Side-chain swaps in a minibinder against a bacterial phage-related protein

The starting design is an 80-residue minibinder that lays two helices against its target, a phage-related protein from bacteria. Every structure and binding outcome described here comes from computational prediction, not from measurement.

Target sequence: MSYELEYFHPRIQKEIADWPKTIRMDYARLVELLLEFGADLKMPHSKAMGDGLFELRAKGKEGIGRAFFCFMKGKRIVILHTFIKKTQTTPQRELDKARQRMKEVINAKE

Starting binder sequence: MTEEEFLFVYSLDFYVDDLADEVLRYYNKIKDDPKVSEEDKKFVKSIHQDLEKIEEIFHQMIFDYNEEKEKERKKKKENQ

Backbone model:
Amino acid sequence: MSYELEYFHPRIQKEIADWPKTIRMDYARLVELLLEFGADLKMPHSKAMGDGLFELRAKGKEGIGRAFFCFMKGKRIVILHTFIKKTQTTPQRELDKARQRMKEVINAKE
Amino acid sequence: MTEEEFLFVYSLDFYVDDLADEVLRYYNKIKDDPKVSEEDKKFVKSIHQDLEKIEEIFHQMIFDYNEEKEKERKKKKENQ
């Protein structure tokens, strides 16, 4: 059985659809690998952030699209939060949001 | 570029991006601190800018590889 992809909010999927094309192309490649290999996917395709949080970094000409995700029971992968990294910003606020959303998903007791 | 070389560059970009984030975080901490000299603030900012230039190079390499592989995928489809 392959993994299935879910989104914390439908808005996240729409945000990714608005990403620059070159970043979306790399994201699609990474998602295909993630759905095939699940928890066996490792660096450089996926990075463990600790406490069950993971990250994909879709790389393109315009920069990096970062997607935080977690695994849930039943081979489900939940995309928790996404953003395009800007050169003048730090990602700490985005990481904090992903961790908060992960807690909400886990507490919903799949 | 080979797949092995691509994965190496992809991995290096992870580390450079993380380092750039840490340097930027430190810069944001010191940029308004009157105890820190302007020369030191400029130095830290210049390090961040150099890391960003390295990222741009890696991103171009990654894009070129992905585009090449997409062209190969299309050619295989046309020949089947």

On the binder's first helix, F6, L7, Y10 and F14 cover a patch that includes target R29, P44 and K59. Binder D13, D17, D18 and D21 form salt bridges with a basic surface made of target K47, R57, K59, R66 and K85. The second helix runs from binder E52, beside target T87, past H59 and F63 to N66, which hydrogen-bonds to target D26. Each candidate makes one or more swaps in the parent, the best binder so far, and is compared with it.

D17F+F63D has a large predicted cost for complex formation. In the parent, D17 pairs with target R57, R66 and K85, while F63 rests on target T22, M25 and K61. The candidate has no reliable placement. Removing an acid from a basic cluster and putting charge beside a methionine could both hurt, and their shares cannot be separated.

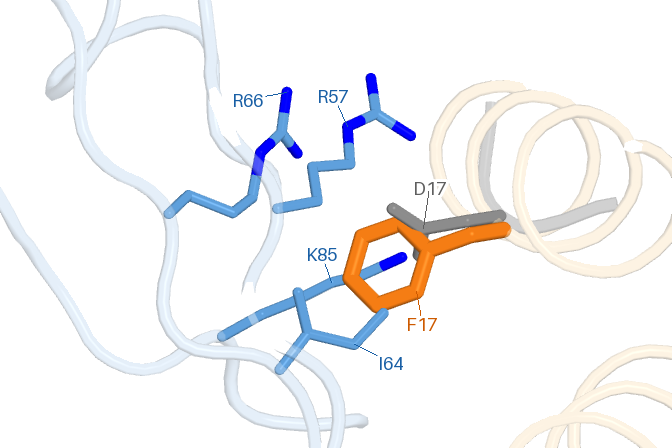
D17F, laid onto the parent's pose near target R57, I64, R66 and K85, with the old side chain gray, the new one orange and target residues blue. Only one of the repeated predictions is pictured each time, with dashes for its possible hydrogen bonds; some don't hold up in repeat predictions, and the text doesn't count them.

The predicted outcome of E55Q+H59F for engagement of the target is a loss. Binder E55 only grazes target I64, whereas H59 fits against target K59, G63 and I64. Phenylalanine is larger than histidine and lacks its polar nitrogens, so it may fit poorly, but the modelled complex is too uncertain to tell.

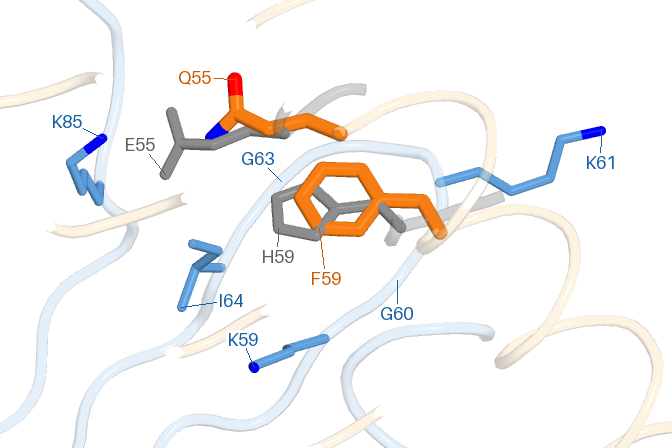
H59F and E55Q beside target K59, G63, I64 and K85.

Here F14K+H59F+F63E lowers predicted binding, and no dependable pose emerges. Binder F14 lies among target M43, K47, R57 and K59, where a lysine would plausibly be repelled. The other swaps disturb packing positions on the second helix and may contribute too.

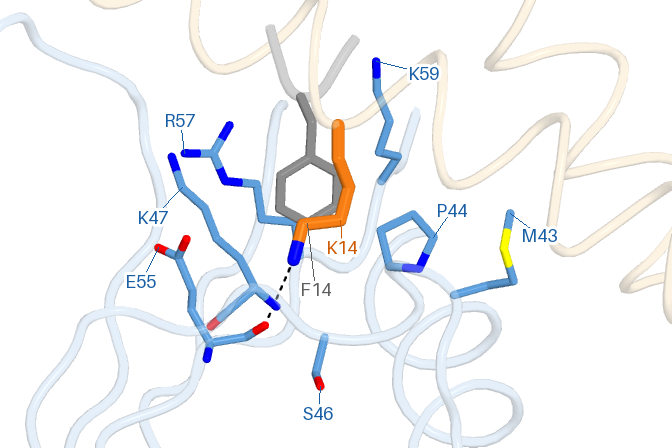
F14K among target M43, P44, K47, R57 and K59.

Judged against the parent, the E55W candidate's modelled hold is looser. The binder's glutamate hardly meets target I64, yet tryptophan leaves the docking uncertain. The old contact does not explain this, though an acid may be useful near so basic a surface.

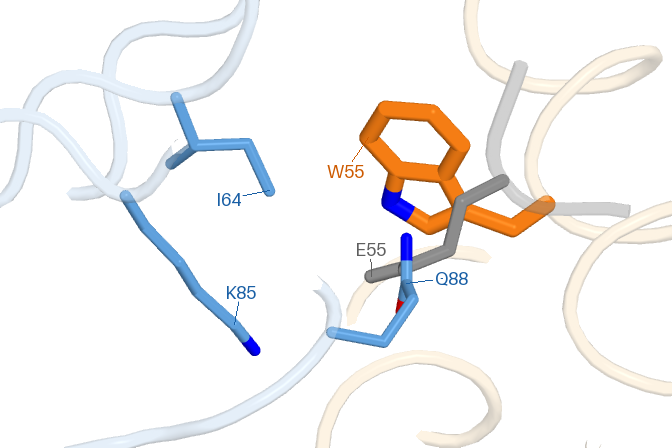
E55W near target I64, K85 and Q88.

For N66S, the computed consequence for complex formation is a loss. Binder N66 hydrogen-bonds to target D26, and the shorter serine may not reach that far. This remains an inference, since the candidate cannot be placed with confidence.

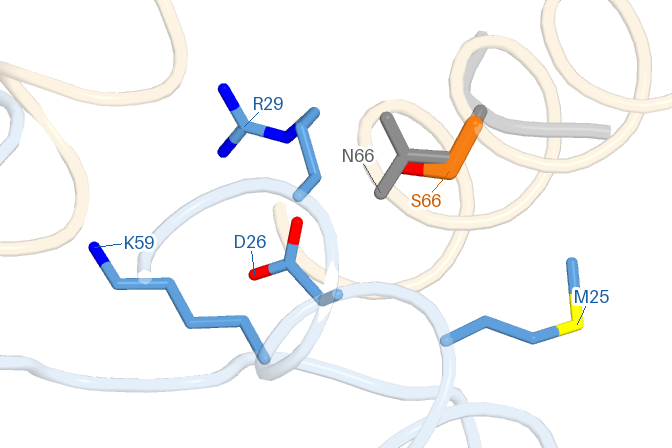
N66S near target M25, D26, R29 and K59.

The outcome of F14Y+E52L is an improvement in predicted engagement. Binder Y14 keeps the packing against target M43, K47, R57 and K59 but loses a backbone hydrogen bond to R57. Binder L52 sits on target T87 as the glutamate did. Elsewhere, binder H48 gains a hydrogen bond to the backbone of T87, and D17 stops packing against target K85. Either swap could be responsible, and both pass into the new parent.

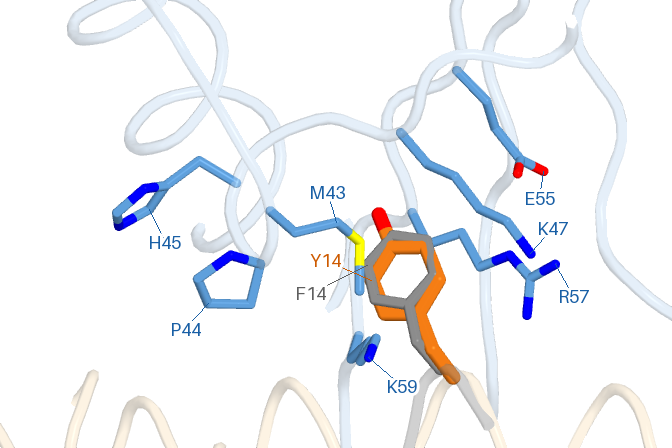
F14Y among target M43, P44, K47, R57 and K59.

Here Y14N+L52E+F63A raises predicted binding. Binder N14 trades ring packing for hydrogen bonds with target R57, K59 and the backbone of P44, suggesting that a compact amide suits this polar site. Position 52 returns to glutamate, and the small A63 still meets target T22 and K61. Binder E67 gains packing with target M25, while L7 leaves target P44 and H48 loses its bond to target T87. No single swap can take the credit, and all three are carried forward.

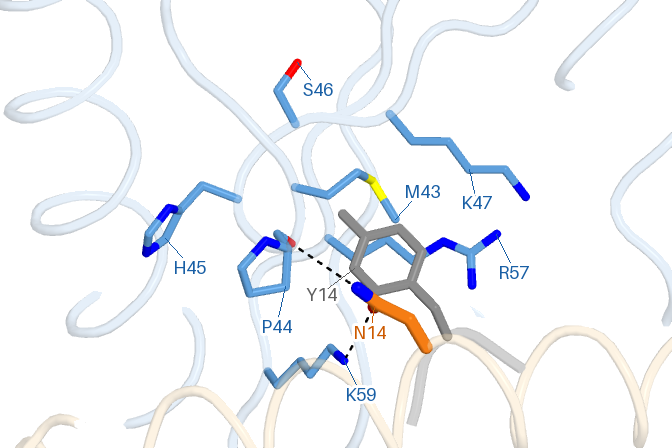
Y14N among target P44, K47, R57 and K59.

Against this new parent, Y10A+D13A+E55Q has a looser predicted hold. Binder Y10 hydrogen-bonds to target D26, R57 and K59, whereas alanine merely brushes P44 and K59. Binder A13 still touches target K59 but cannot form the salt bridge, and Q55 stays marginal. Binder D17 also switches its pairing from target R57 and K85 to K59. The loss probably reflects this thinned polar network.

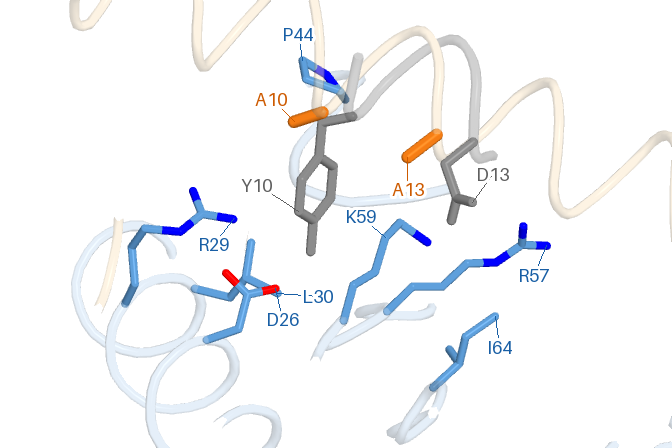
Y10A and D13A near target D26, P44, R57 and K59.

I62N+E67L brings a large loss in computed complex formation. Binder I62 lies against target K59, which asparagine scarcely reaches. Although L67 adds target T22 to its contact with M25, binder Y10 loses packing with target D26, and D17 trades its salt bridge with target R57 for one with K59. A lysine has a long hydrocarbon stem, and isoleucine may help hold that stem in place.

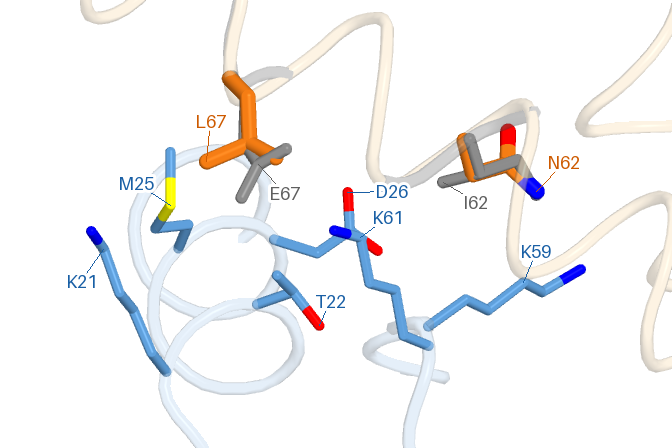
E67L and I62N near target T22, M25, D26 and K59.

The outcome of E67M for predicted engagement is essentially no change, so the parent stays. Glutamate and methionine both lean on target M25, which suggests that this contact does not depend on charge.

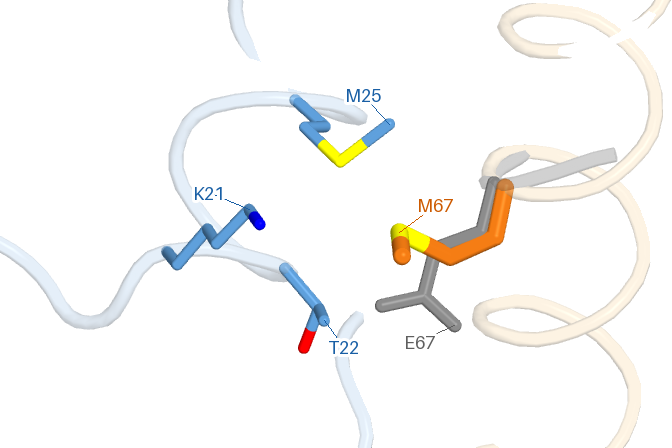
E67M beside target K21, T22 and M25.

Here E55M+H59D lowers expected binding. Binder H59 packs against target K59 and I64, while the shorter aspartate only skims that stretch. Binder M55 makes slight contact with target K85, and Y10 loses its backbone hydrogen bond to target K59. Negative charge near the target's lysines apparently does not make up for lost packing, though removing the acid at 55 may also count.

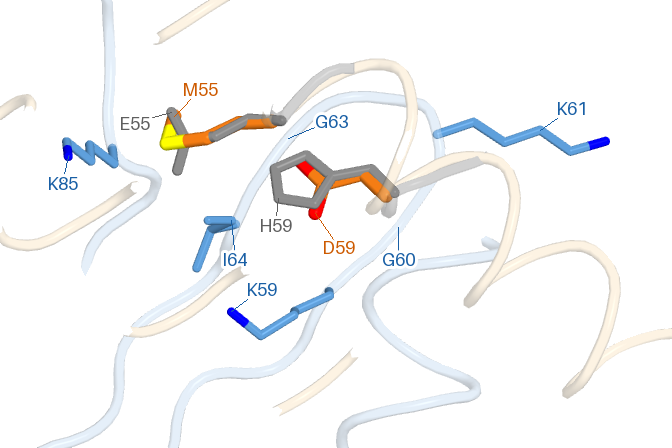
H59D and E55M beside target K59, G60, I64 and K85.

Compared with the parent, N14W+D17Y+A63Q is predicted to hold the target far more loosely, with no trustworthy pose. It removes the binder's N14 amide and the D17 charge that pairs with target R57 and K85, and enlarges the residue facing target T22 and K61. Both crowding and lost polar contacts are plausible causes.

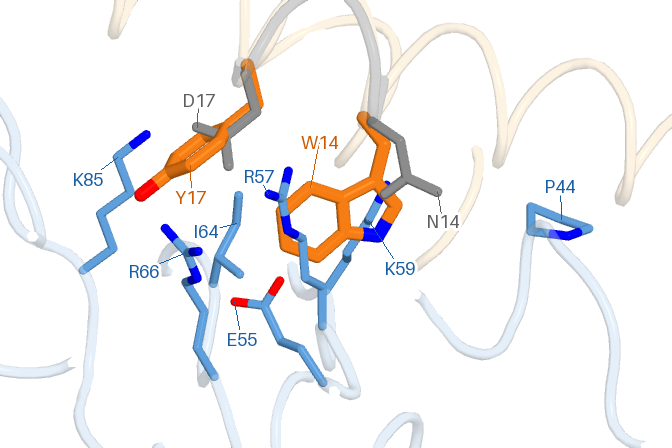
N14W and D17Y, laid onto the parent's pose near target P44, R57, K59 and K85.

E70V makes no real difference to modelled complex formation and is not kept. Valine touches target M25 just as glutamate does, and a new salt bridge from binder R73 to target E32 brings no evident benefit.

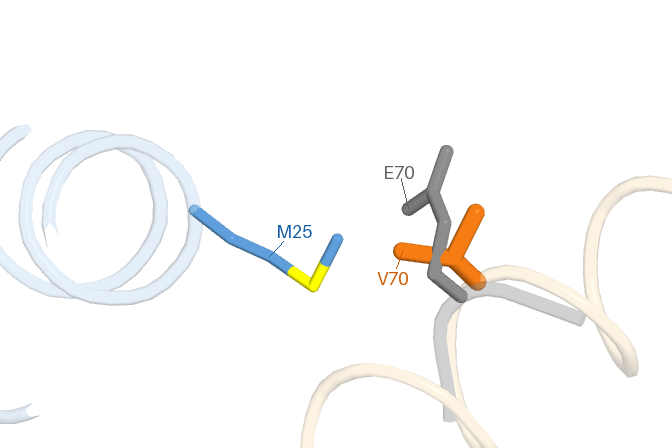
E70V beside target M25.

For S11I+N14E+E67M, the predicted outcome is weaker engagement. Binder I11 packs more fully against target P44 than serine did, and E14 forms salt bridges with target R57 and K59, but the hydrogen bonds of N14 disappear. M67 stays on target M25 and was neutral alone, so suspicion falls on the other two swaps. Unlike asparagine, glutamate cannot donate a side-chain hydrogen bond to the target's backbone, and charge pairing may be a poor substitute.

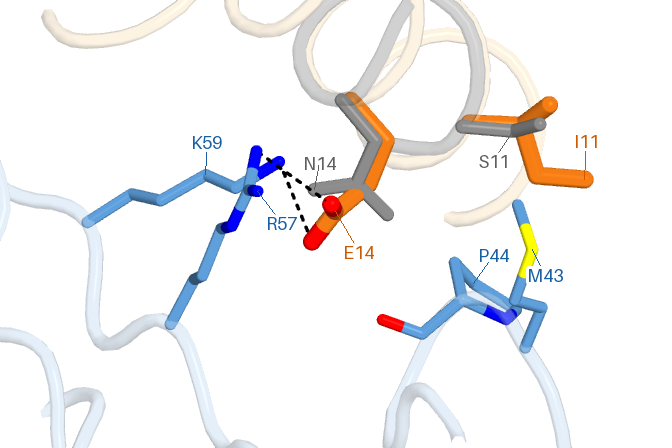
N14E and S11I near target M43, P44, R57 and K59.

Here Y10Q+H59L keeps predicted binding about steady. Binder Q10 gives up the bonds to target D26 and R57, but retains packing with P44 and K59 and adds a hydrogen bond to K59. Binder L59 covers target K59, G63 and I64, much like histidine. Both positions seem to tolerate replacements that preserve packing, unless the two effects cancel. The parent is retained.

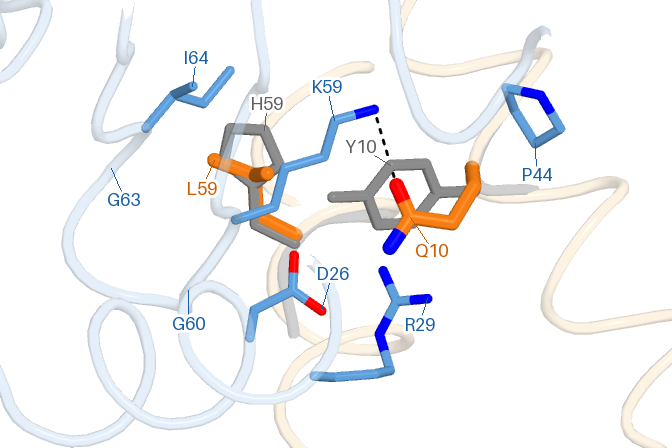
Y10Q and H59L near target D26, P44, K59 and I64.

Judged against the parent, the S46N candidate's computed hold is neither firmer nor looser. Neither side chain makes lasting contact with the target, and the swap is left behind.

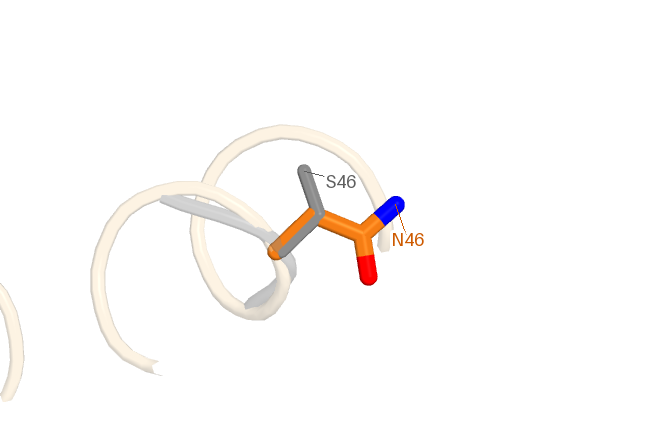
S46N, with no target residue close enough to be drawn.

The predicted consequence of F6V+D21L for complex formation is a large loss. In the parent, F6 lies against target R29, and D21 forms salt bridges with target R66 and K85. Valine offers less surface and leucine no charge, so the first helix may lose its grip at separate points. The candidate yields no convincing pose in which to check this.

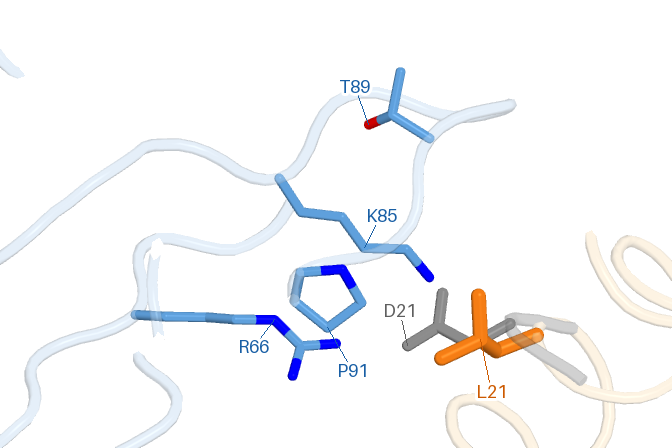
D21L near target R66, K85, T89 and P91.

The outcome of E52R for predicted engagement is an improvement. Arginine keeps the packing against target T87 and adds a hydrogen bond to its backbone. Binder H48 regains its own bond there, and binder D21 and R25 settle against target T90. This closer fit to the loop seems to outweigh placing a positive charge near target K85, along with the loss of binder D17's packing on K85 and D21's salt bridge to target R66. The swap is kept.

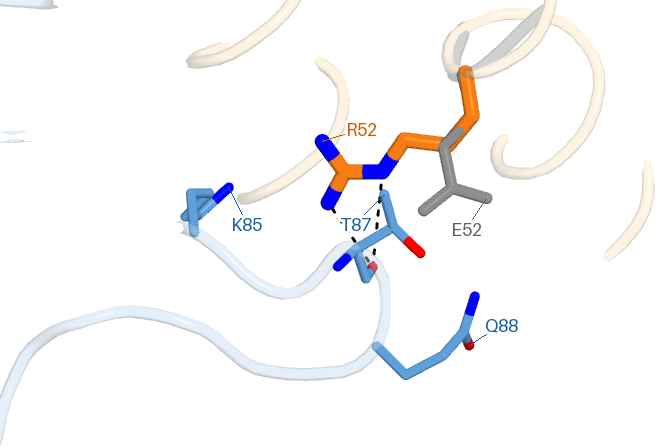
E52R beside target K85, T87 and Q88.

The best design overall differs from the start by F14N+E52R+F63A. It is predicted to bind far better than the starting design, with a confidently modelled interface.

Final binder sequence: MTEEEFLFVYSLDNYVDDLADEVLRYYNKIKDDPKVSEEDKKFVKSIHQDLRKIEEIFHQMIADYNEEKEKERKKKKENQ

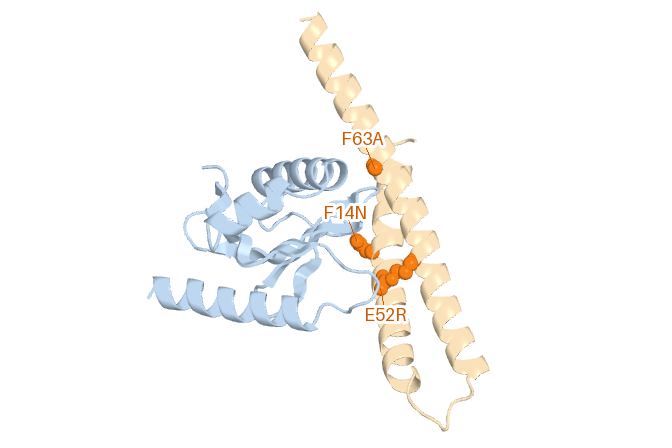
The whole final complex, with the target pale blue, the binder pale orange and the side chains that differ from the start as orange spheres.

Against this target, the predictions favor a first helix that presents acids at binder positions 13, 17, 18 and 21 to target K47, R57, K59 and K85. At binder position 14 they favor a compact, neutral hydrogen-bonding side chain such as asparagine. Target K59 is best kept surrounded, with a long polar residue at binder position 10, hydrophobic I62, and histidine at 59, or leucine when paired with Q10. Toward the edges, the favored binder keeps F6 on target R29 and N66 on target D26, and engages the target loop from T87 to T90 through L24, R25, H48 and the long hydrogen-bond donor R52. Alanine suffices at binder position 63, while 46, 67 and 70 show some freedom.

The predictions argue directly against serine at binder position 66 and tryptophan at 55. With less certainty, because the swaps came in groups, they also argue against replacing binder D17 or D21 with hydrophobic or aromatic residues, trimming Y10 and D13 to alanine, putting charge at 14, using phenylalanine or aspartate at 59, and making 62 polar.